# Nanobody design against an Actinomycetes DUF1801 domain-containing protein

Target sequence: MAPQFATIDDYIASYPDDVQSILEEVRRTIRSAVPAPGETISYAMPTITLDGKPLVYFAAWKQHIGLYPIPRADEATERDLAPYRSTKDTVKLPFDKPIPYDLVKRLAELLVTKRAENAD

Starting nanobody (numbered sequentially along the chain): QVQLVESGGGLVQAGGSLRLSCAASGSSISDYAIGWYRQAPGKQRDFLAVITPFGETAYADSVKGRFTISRDNAKNTAYLQMNSLKVEDTAVYYCAALDLGIYGSDYWGQGTQVTVSS

The two are predicted to dock like this:
């Protein structure tokens, strides 16, 4: 399959400067939580990988950043996620509000933990 | 599991229009991102357009302004409106569903042929 963008760098460069800054910080934040993270583009979306397998997709849309998949977390985290939850396993981070980077990091940590639990 | 069937392909003259449909069965597409791709003989499958469950869209530069992706979750169907068709748009067109709730899962239709004559 031949994607429109070969790299996350190319994807980010296609957006206005303010969106580029947000995308870079989301990328950096997710990578900080993932041991030995990889990168690719899948389905036209930036993808962070763990052990060569997709872990989380993030993408810029007209009014928000979308994060996928974000499975159900514990009760405390779900309360913090409530303003950003969209459909099942989907999170939207609106551009017109501060991006909650601390929450993004917690979500990436959740995904790493869930990957480890399923590896057995 | 979702099964996808493309329809609406056919023969059209350059400058014409076609609307492709991607009908889903087995599960609702409400949680899937839907993409359209095409493959000409001897070439790799190229990305064309994607629409999220919430209606956000992105397009390949080669079709931006000519093609429009849409979805109707009540009909469990996605669409690709193709205007100003060119001979180079001749290909088999595929829709795909990405399950945003399940790691790495995607589902593909069998494809529909679009042929643009000069």
């Amino acid at each position: 399959m031949a994607p429109q963008f070969a790299t996350i760098d190319d994807y980010i460069a296609s957006y206005p400067d303010d969106v580029q800054s947000i995308l870079e910080e989301v990328r950096r934040t997710i990578r900080s939580a993932v041991p030995a993270p990889g990168e690719t583009i899948s389905y036209a979306m930036p993808t962070i990988t763990l052990d060569g397998k997709p872990l989380v997709y993030f993408a810029a849309w007209k009014q928000h950043i979308g994060l996928y998949p974000i499975p159900r977390a514990d009760e405390a985290t779900e309360r913090d996620l409530a303003p950003y939850r969209s459909t099942k396993d989907t999170v939207k981070l609106p551009f017109d509000k501060p991006i909650p980077y601390d929450l993004v990091k917690r979500l990436a940590e959740l995904l790493v933990t869930k990957r480890a639990e399923n590896a057995d | 599991q979702v099964q996808l069937v493309e329809s609406g392909g056919g023969l059209v003259q350059a400058g014409g229009s076609l609307r492709l449909s991607c009908a889903a069965s087995g599960s609702s597409i409400s949680d899937y991102a839907i993409g359209w791709y095409r493959q000409a003989p001897g070439k790799q499958r190229d990305f064309l357009a994607v629409i999220t469950p919430f209606g956000e869209t992105a397009y390949a530069d080669s079709v931006k302004g000519r093609f429009t992706i849409s979805r109707d979750n009540a009909k469990n169907t996605a669409y690709l409106q193709m205007n100003s068709l060119k001979v180079e748009d001749t290909a088999v067109y595929y829709c795909a569903a990405l399950d945003l709730g399940i790691y790495g899962s995607d589902y593909w239709g069998q494809g529909t042929q679009v042929t643009v004559s000069s």

All structures and binding effects here come from computational prediction, so they are plausible estimates and not measurements.

## CDR2 and the surface around target W61

F54D+G101M greatly improves predicted binding over the starting nanobody and becomes the working design. In CDR2, D54 keeps the phenylalanine's packing against target T87 and T90 and adds a salt bridge to target K92. In CDR3, G101 only grazes target P69, whereas methionine lies against both P69 and D89. Binder T52 also gains contact with target Y68. Either the charge pair or the added packing could explain the gain.

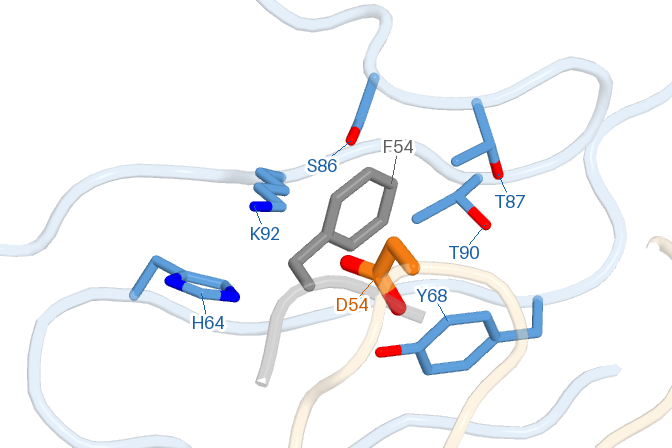
F54D near target T87, T90 and K92, with the old side chain in gray, the new one in orange and target residues in blue. Here and below, any dashes link polar atoms that lie close in one sampled model; the text goes by what most predictions agree on, which may be fewer bonds.

T52S is predicted to be deleterious and is not kept. Threonine at this CDR2 position rests against target W61 and Y68, while serine, a methyl group smaller, hardly reaches them. A new hydrogen bond from binder D54 to target S86 and packing of binder F47 on target Q4 apparently do not compensate.

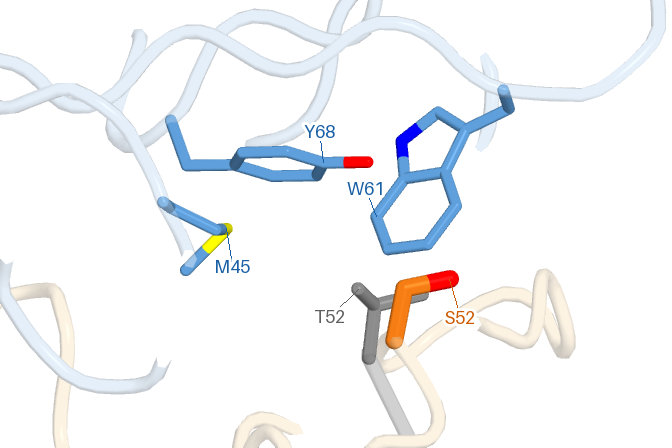
T52S beside target M45, W61 and Y68.

With T52L, predicted binding is improved, and leucine joins the working design. It retains target W61 and Y68 and extends to M45. Binder D54 trades its K92 salt bridge for a hydrogen bond and packing with target Y68, and binder L100 gains target P69. The order of serine, threonine and leucine suggests that this hydrophobic patch rewards nonpolar bulk.

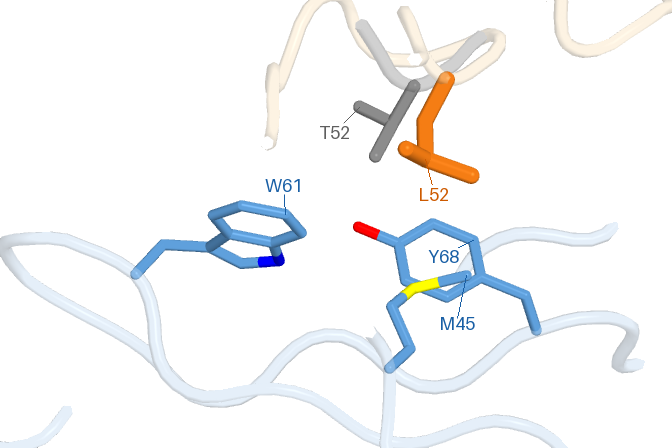
T52L beside target M45, W61 and Y68.

## Around target Y43

G35P+L98Q is predicted to be beneficial, and both mutations are carried forward. G35 in CDR1 has no stable contact, but proline packs against target Y43. In CDR3, Q98 only brushes that tyrosine, which leucine had packed against. Binder D31 also picks up target K88. Proline may take over the covering of the aromatic ring, though this variant cannot separate the two mutations.

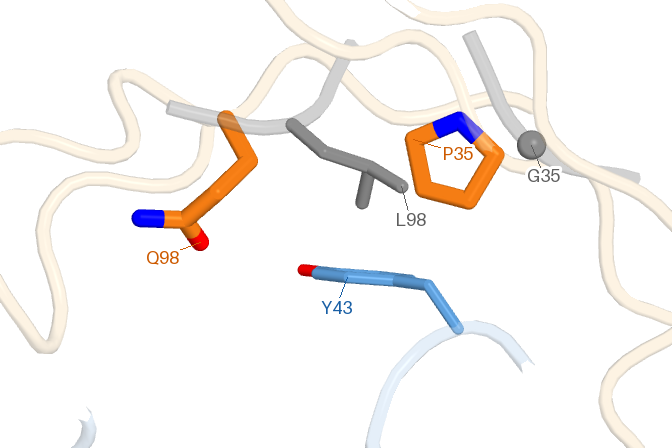
G35P and L98Q around target Y43.

A58N leaves predicted binding essentially unchanged, so the working design keeps alanine. Both side chains at this CDR2 position contact target W61, and asparagine adds packing on target A44 and a hydrogen bond to the backbone of target Y43. Binder L100 loses its contact with Y43, which may offset those additions.

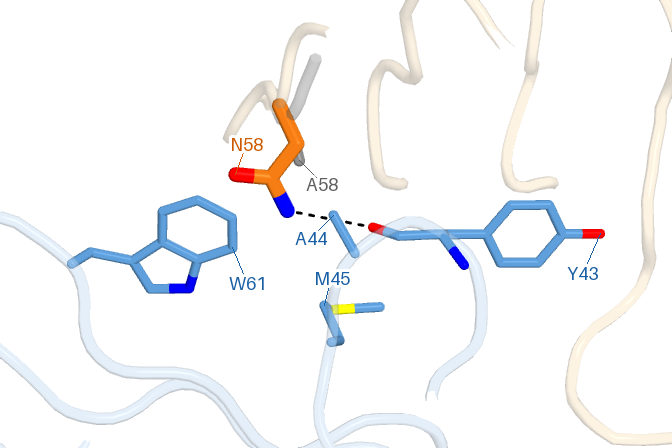
A58N near target Y43, A44, M45 and W61.

## CDR3 and its partners, with accompanying CDR2 sites

Y59F+Y103F is predicted to be neutral and is not adopted. CDR2 residue 59 stays at the fringe, grazing target Q4 and, as phenylalanine, also A44. In CDR3, F103 lies against target K53 and P54 just as tyrosine does. Neither tyrosine hydroxyl seems to contribute much.

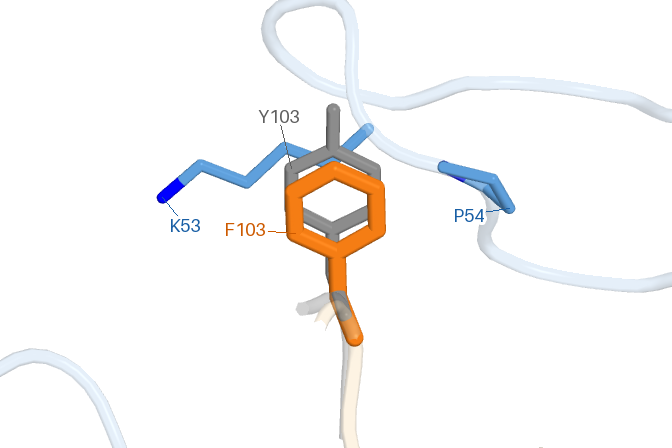
Y103F next to target K53 and P54.

Predicted binding is reduced by L100P+M101L, which is set aside. Binder L100 spans target Y43, Y57 and P69, but proline keeps only P69. L101 contacts target P69 and P71, as methionine does in the working design. Lost aromatic packing at position 100 is the likelier cause, and proline may also constrain the loop unfavorably.

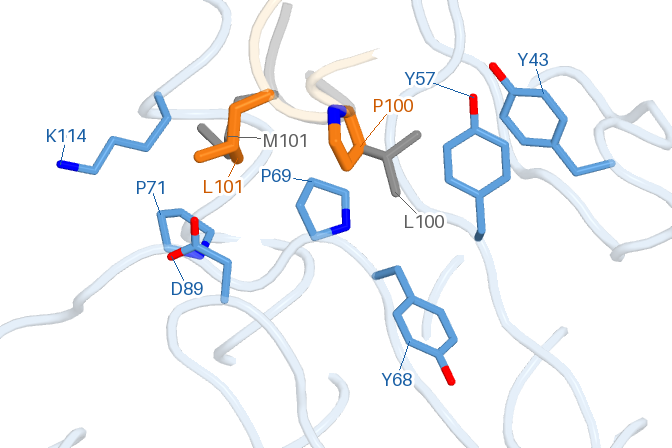
L100P and M101L near target Y43, Y57, P69 and P71.

P53E+L100I sharply reduces predicted binding and is dropped. In CDR2, P53 sits against target T90, while glutamate only skims target Y68, T87 and T90. I100 holds target Y57 and P69 but exchanges Y43 for Y68, and binder D31 loses target K88. Removing proline may loosen CDR2, or the branched isoleucine may fit less well.

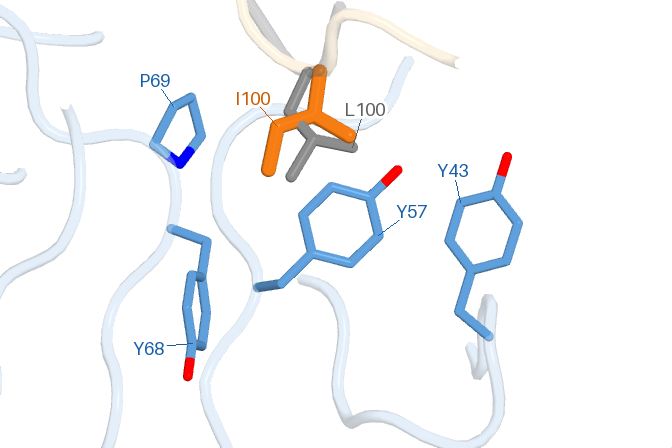
L100I among target Y43, Y57, Y68 and P69.

Y59I+Q98L+Y103R is predicted to be deleterious, and the working design stands. Residue 59 remains marginal beside target Q4. L98 regains packing on target Y43, but binder P35 and V50 lose theirs, and binder D31 loses target K88. R103 gives up target P54 and places a positive charge close to target K53. Both charge repulsion and the rearrangement around Y43 could contribute.

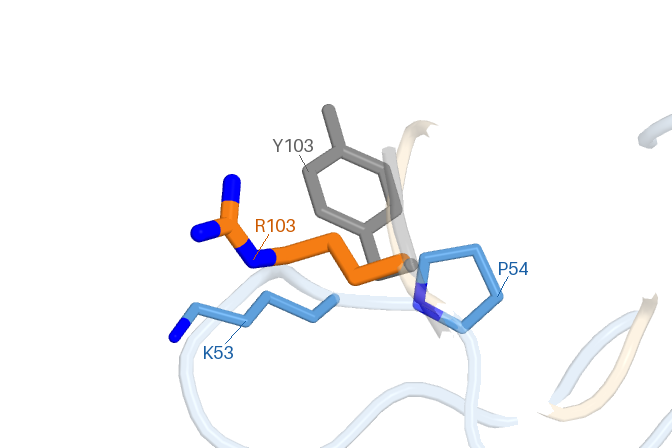
Y103R next to target K53 and P54.

For A58N+Y103P+D106V, predicted binding is improved, and all three mutations enter the working design. N58 again adds target A44 and the Y43 backbone hydrogen bond to its W61 contact, while binder L100 again loses Y43. P103 keeps target K53 and swaps P54 for R115, in a target helix. CDR3 residue 106 has no stable contact before or after. Since A58N alone is neutral, the gain probably involves the CDR3 mutations, perhaps through loop shape.

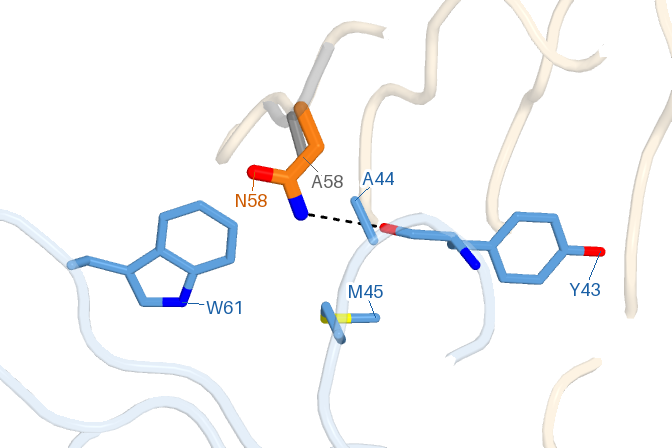
A58N with target Y43, A44, M45 and W61.

Y59L+L100Y+P103Q is predicted to be strongly deleterious and is not retained. L59 loses even the faint contact with target Q4. Y100 adds target Y68 to leucine's partners, Y57 and P69. Q103 hydrogen-bonds to target R115 but leaves K53. These contacts do not readily explain so large a drop, though tyrosine's bulk or the loss of proline's rigidity might.

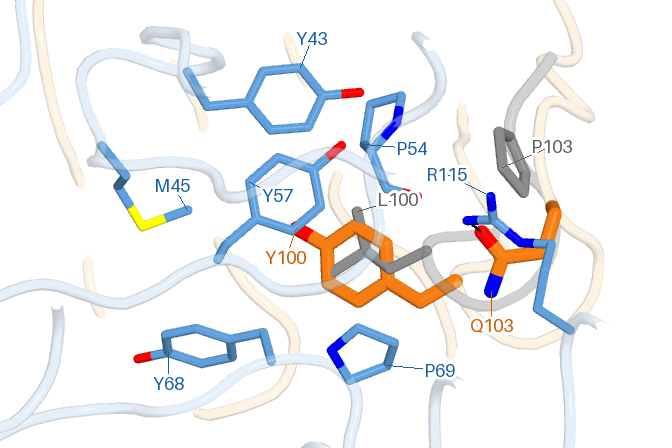
L100Y and P103Q with target Y57, Y68, P69 and R115.

## The polar side of CDR2, with accompanying CDR3 sites

E56D+P103H causes a large reduction in predicted binding and is discarded. In CDR2, E56 packs on target W61 and hydrogen-bonds to target H64. The shorter aspartate keeps both interactions and adds hydrogen bonds to target W61 and Y68. H103 contacts target P54 in place of K53 and R115. That shift may be responsible, and the extra hydrogen bonds do not rescue the variant.

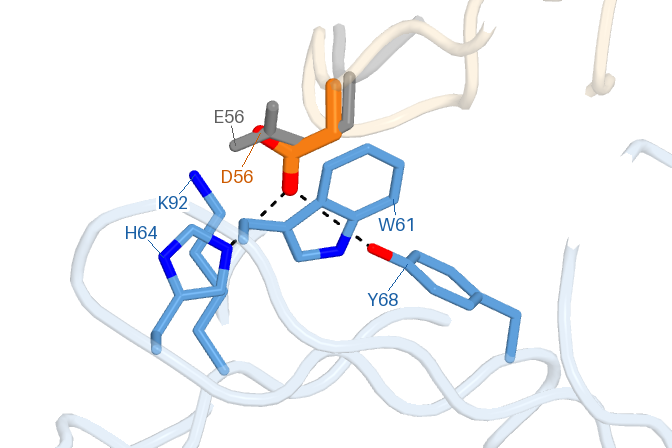
E56D near target W61, H64, Y68 and K92.

Predicted binding is also greatly reduced with D54F+M101G+P103Y, so these starting residues are not restored. F54 still packs on target Y68 and T90 but cannot make aspartate's hydrogen bond to Y68. G101 loses target P71 and scarcely meets P69, while Y103 moves from target K53 and R115 to N118. Binder L100 also loses target P69, and framework D61 loses packing on target Q4. The result is consistent with the earlier benefit of F54D+G101M, although position 103 may share the cost.

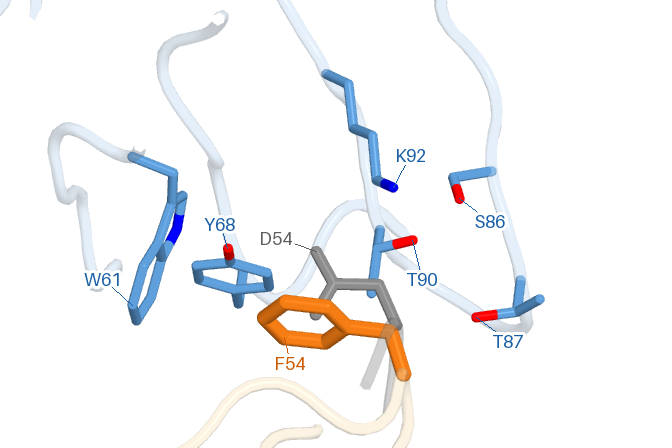
D54F near target Y68, T87, T90 and K92.

V50L+E56A is predicted to be deleterious and is not taken forward. CDR2 residue 50 contacts target Y43 as either valine or leucine. A56 stays against target W61 but has no polar group to bond with target H64. The missing hydrogen bond is the most visible explanation, though crowding by leucine is also possible.

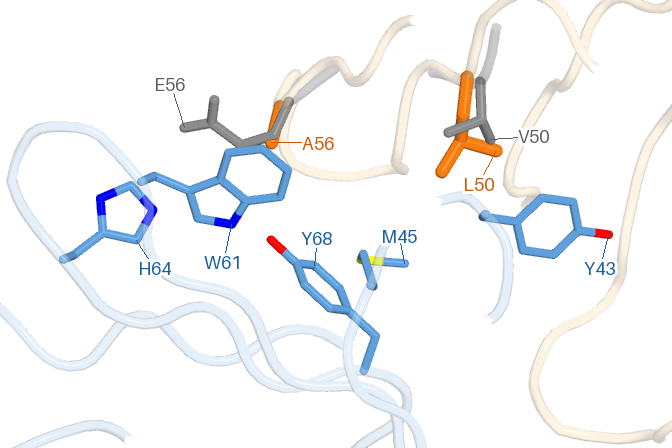
V50L and E56A with target Y43, W61 and H64.

## The target Y43 side chain

Q98L on its own reduces predicted binding, so glutamine stays. In the current working design, binder Q98 both packs against target Y43 and hydrogen-bonds to it, whereas leucine only packs. This single mutation suggests that the tyrosine benefits from a polar partner as well as nonpolar cover.

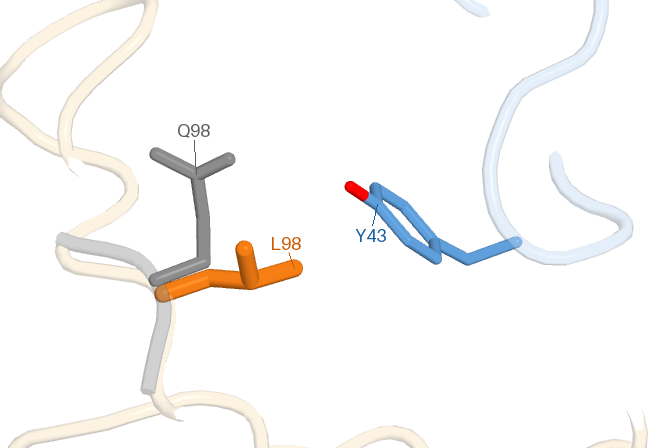
Q98L beside target Y43.

## CDR2 near target H64 and K92

With E56S+N58E+P103Y, predicted binding is greatly reduced, and the working design is kept. The nanobody adopts a different pose. S56 leaves target W61 and H64 for T87 and T90. E58 keeps W61, abandons target Y43 and A44, hydrogen-bonds to target H64 and Y68, and forms a salt bridge with target K92. Y103 moves from target K53 and R115 to T40. Glutamate at 58 may pull the binder out of register by taking over the role of E56.

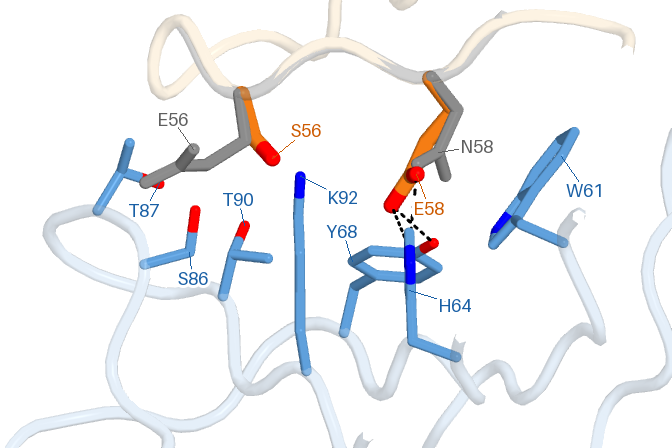
E56S and N58E near target W61, H64, Y68 and K92, with the old binder overlaid on the new pose.

## The best design

The best design carries G35P+T52L+F54D+A58N+L98Q+G101M+Y103P+D106V. Its predicted binding is greatly improved over the start, and its interface is modelled with confidence.

Final sequence: QVQLVESGGGLVQAGGSLRLSCAASGSSISDYAIPWYRQAPGKQRDFLAVILPDGETNYADSVKGRFTISRDNAKNTAYLQMNSLKVEDTAVYYCAAQDLMIPGSVYWGQGTQVTVSS

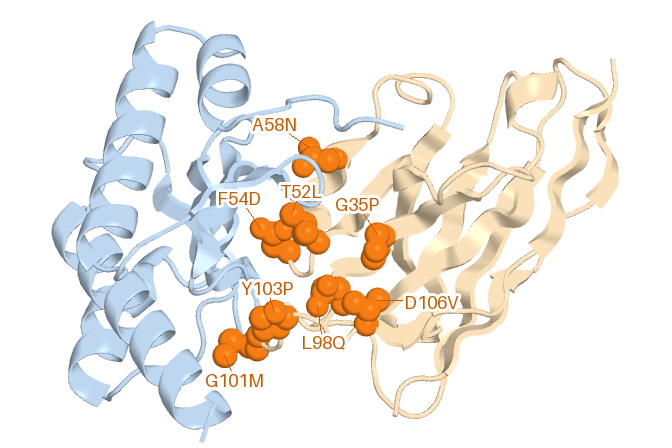
The final complex, with the target in pale blue, the binder in pale orange and side chains that differ from the start as orange spheres.

## What the target wants from a binder

The predictions favor a CDR2 that combines nonpolar packing with well-placed hydrogen bonds. Binder position 52 prefers a hydrophobic side chain large enough to cover target M45, W61 and Y68. Around it, the best design uses P53 against target T90, D54 bonded to Y68, E56 to H64 and N58 to the Y43 backbone, although N58 alone is neutral.

Target Y43 is best served by packing from binder P35, F47 and V50, with glutamine at 98 as its hydrogen-bond partner. Further along CDR3, the predictions favor hydrophobic L100 and M101 over target Y57, P69 and P71, and compact P103 against target K53 and R115. At the edge, binder D31 forms a salt bridge with target K88.

The clearest things to avoid are a smaller side chain at 52 and loss of the polar group at 98. Replacing P53, E56, L100 or P103, or placing a positive charge near target K53, also accompanies weaker predicted binding, but only in combined mutations, so those lessons are less certain. Extra hydrogen bonds or salt bridges are not enough by themselves, particularly when they come with a shifted pose.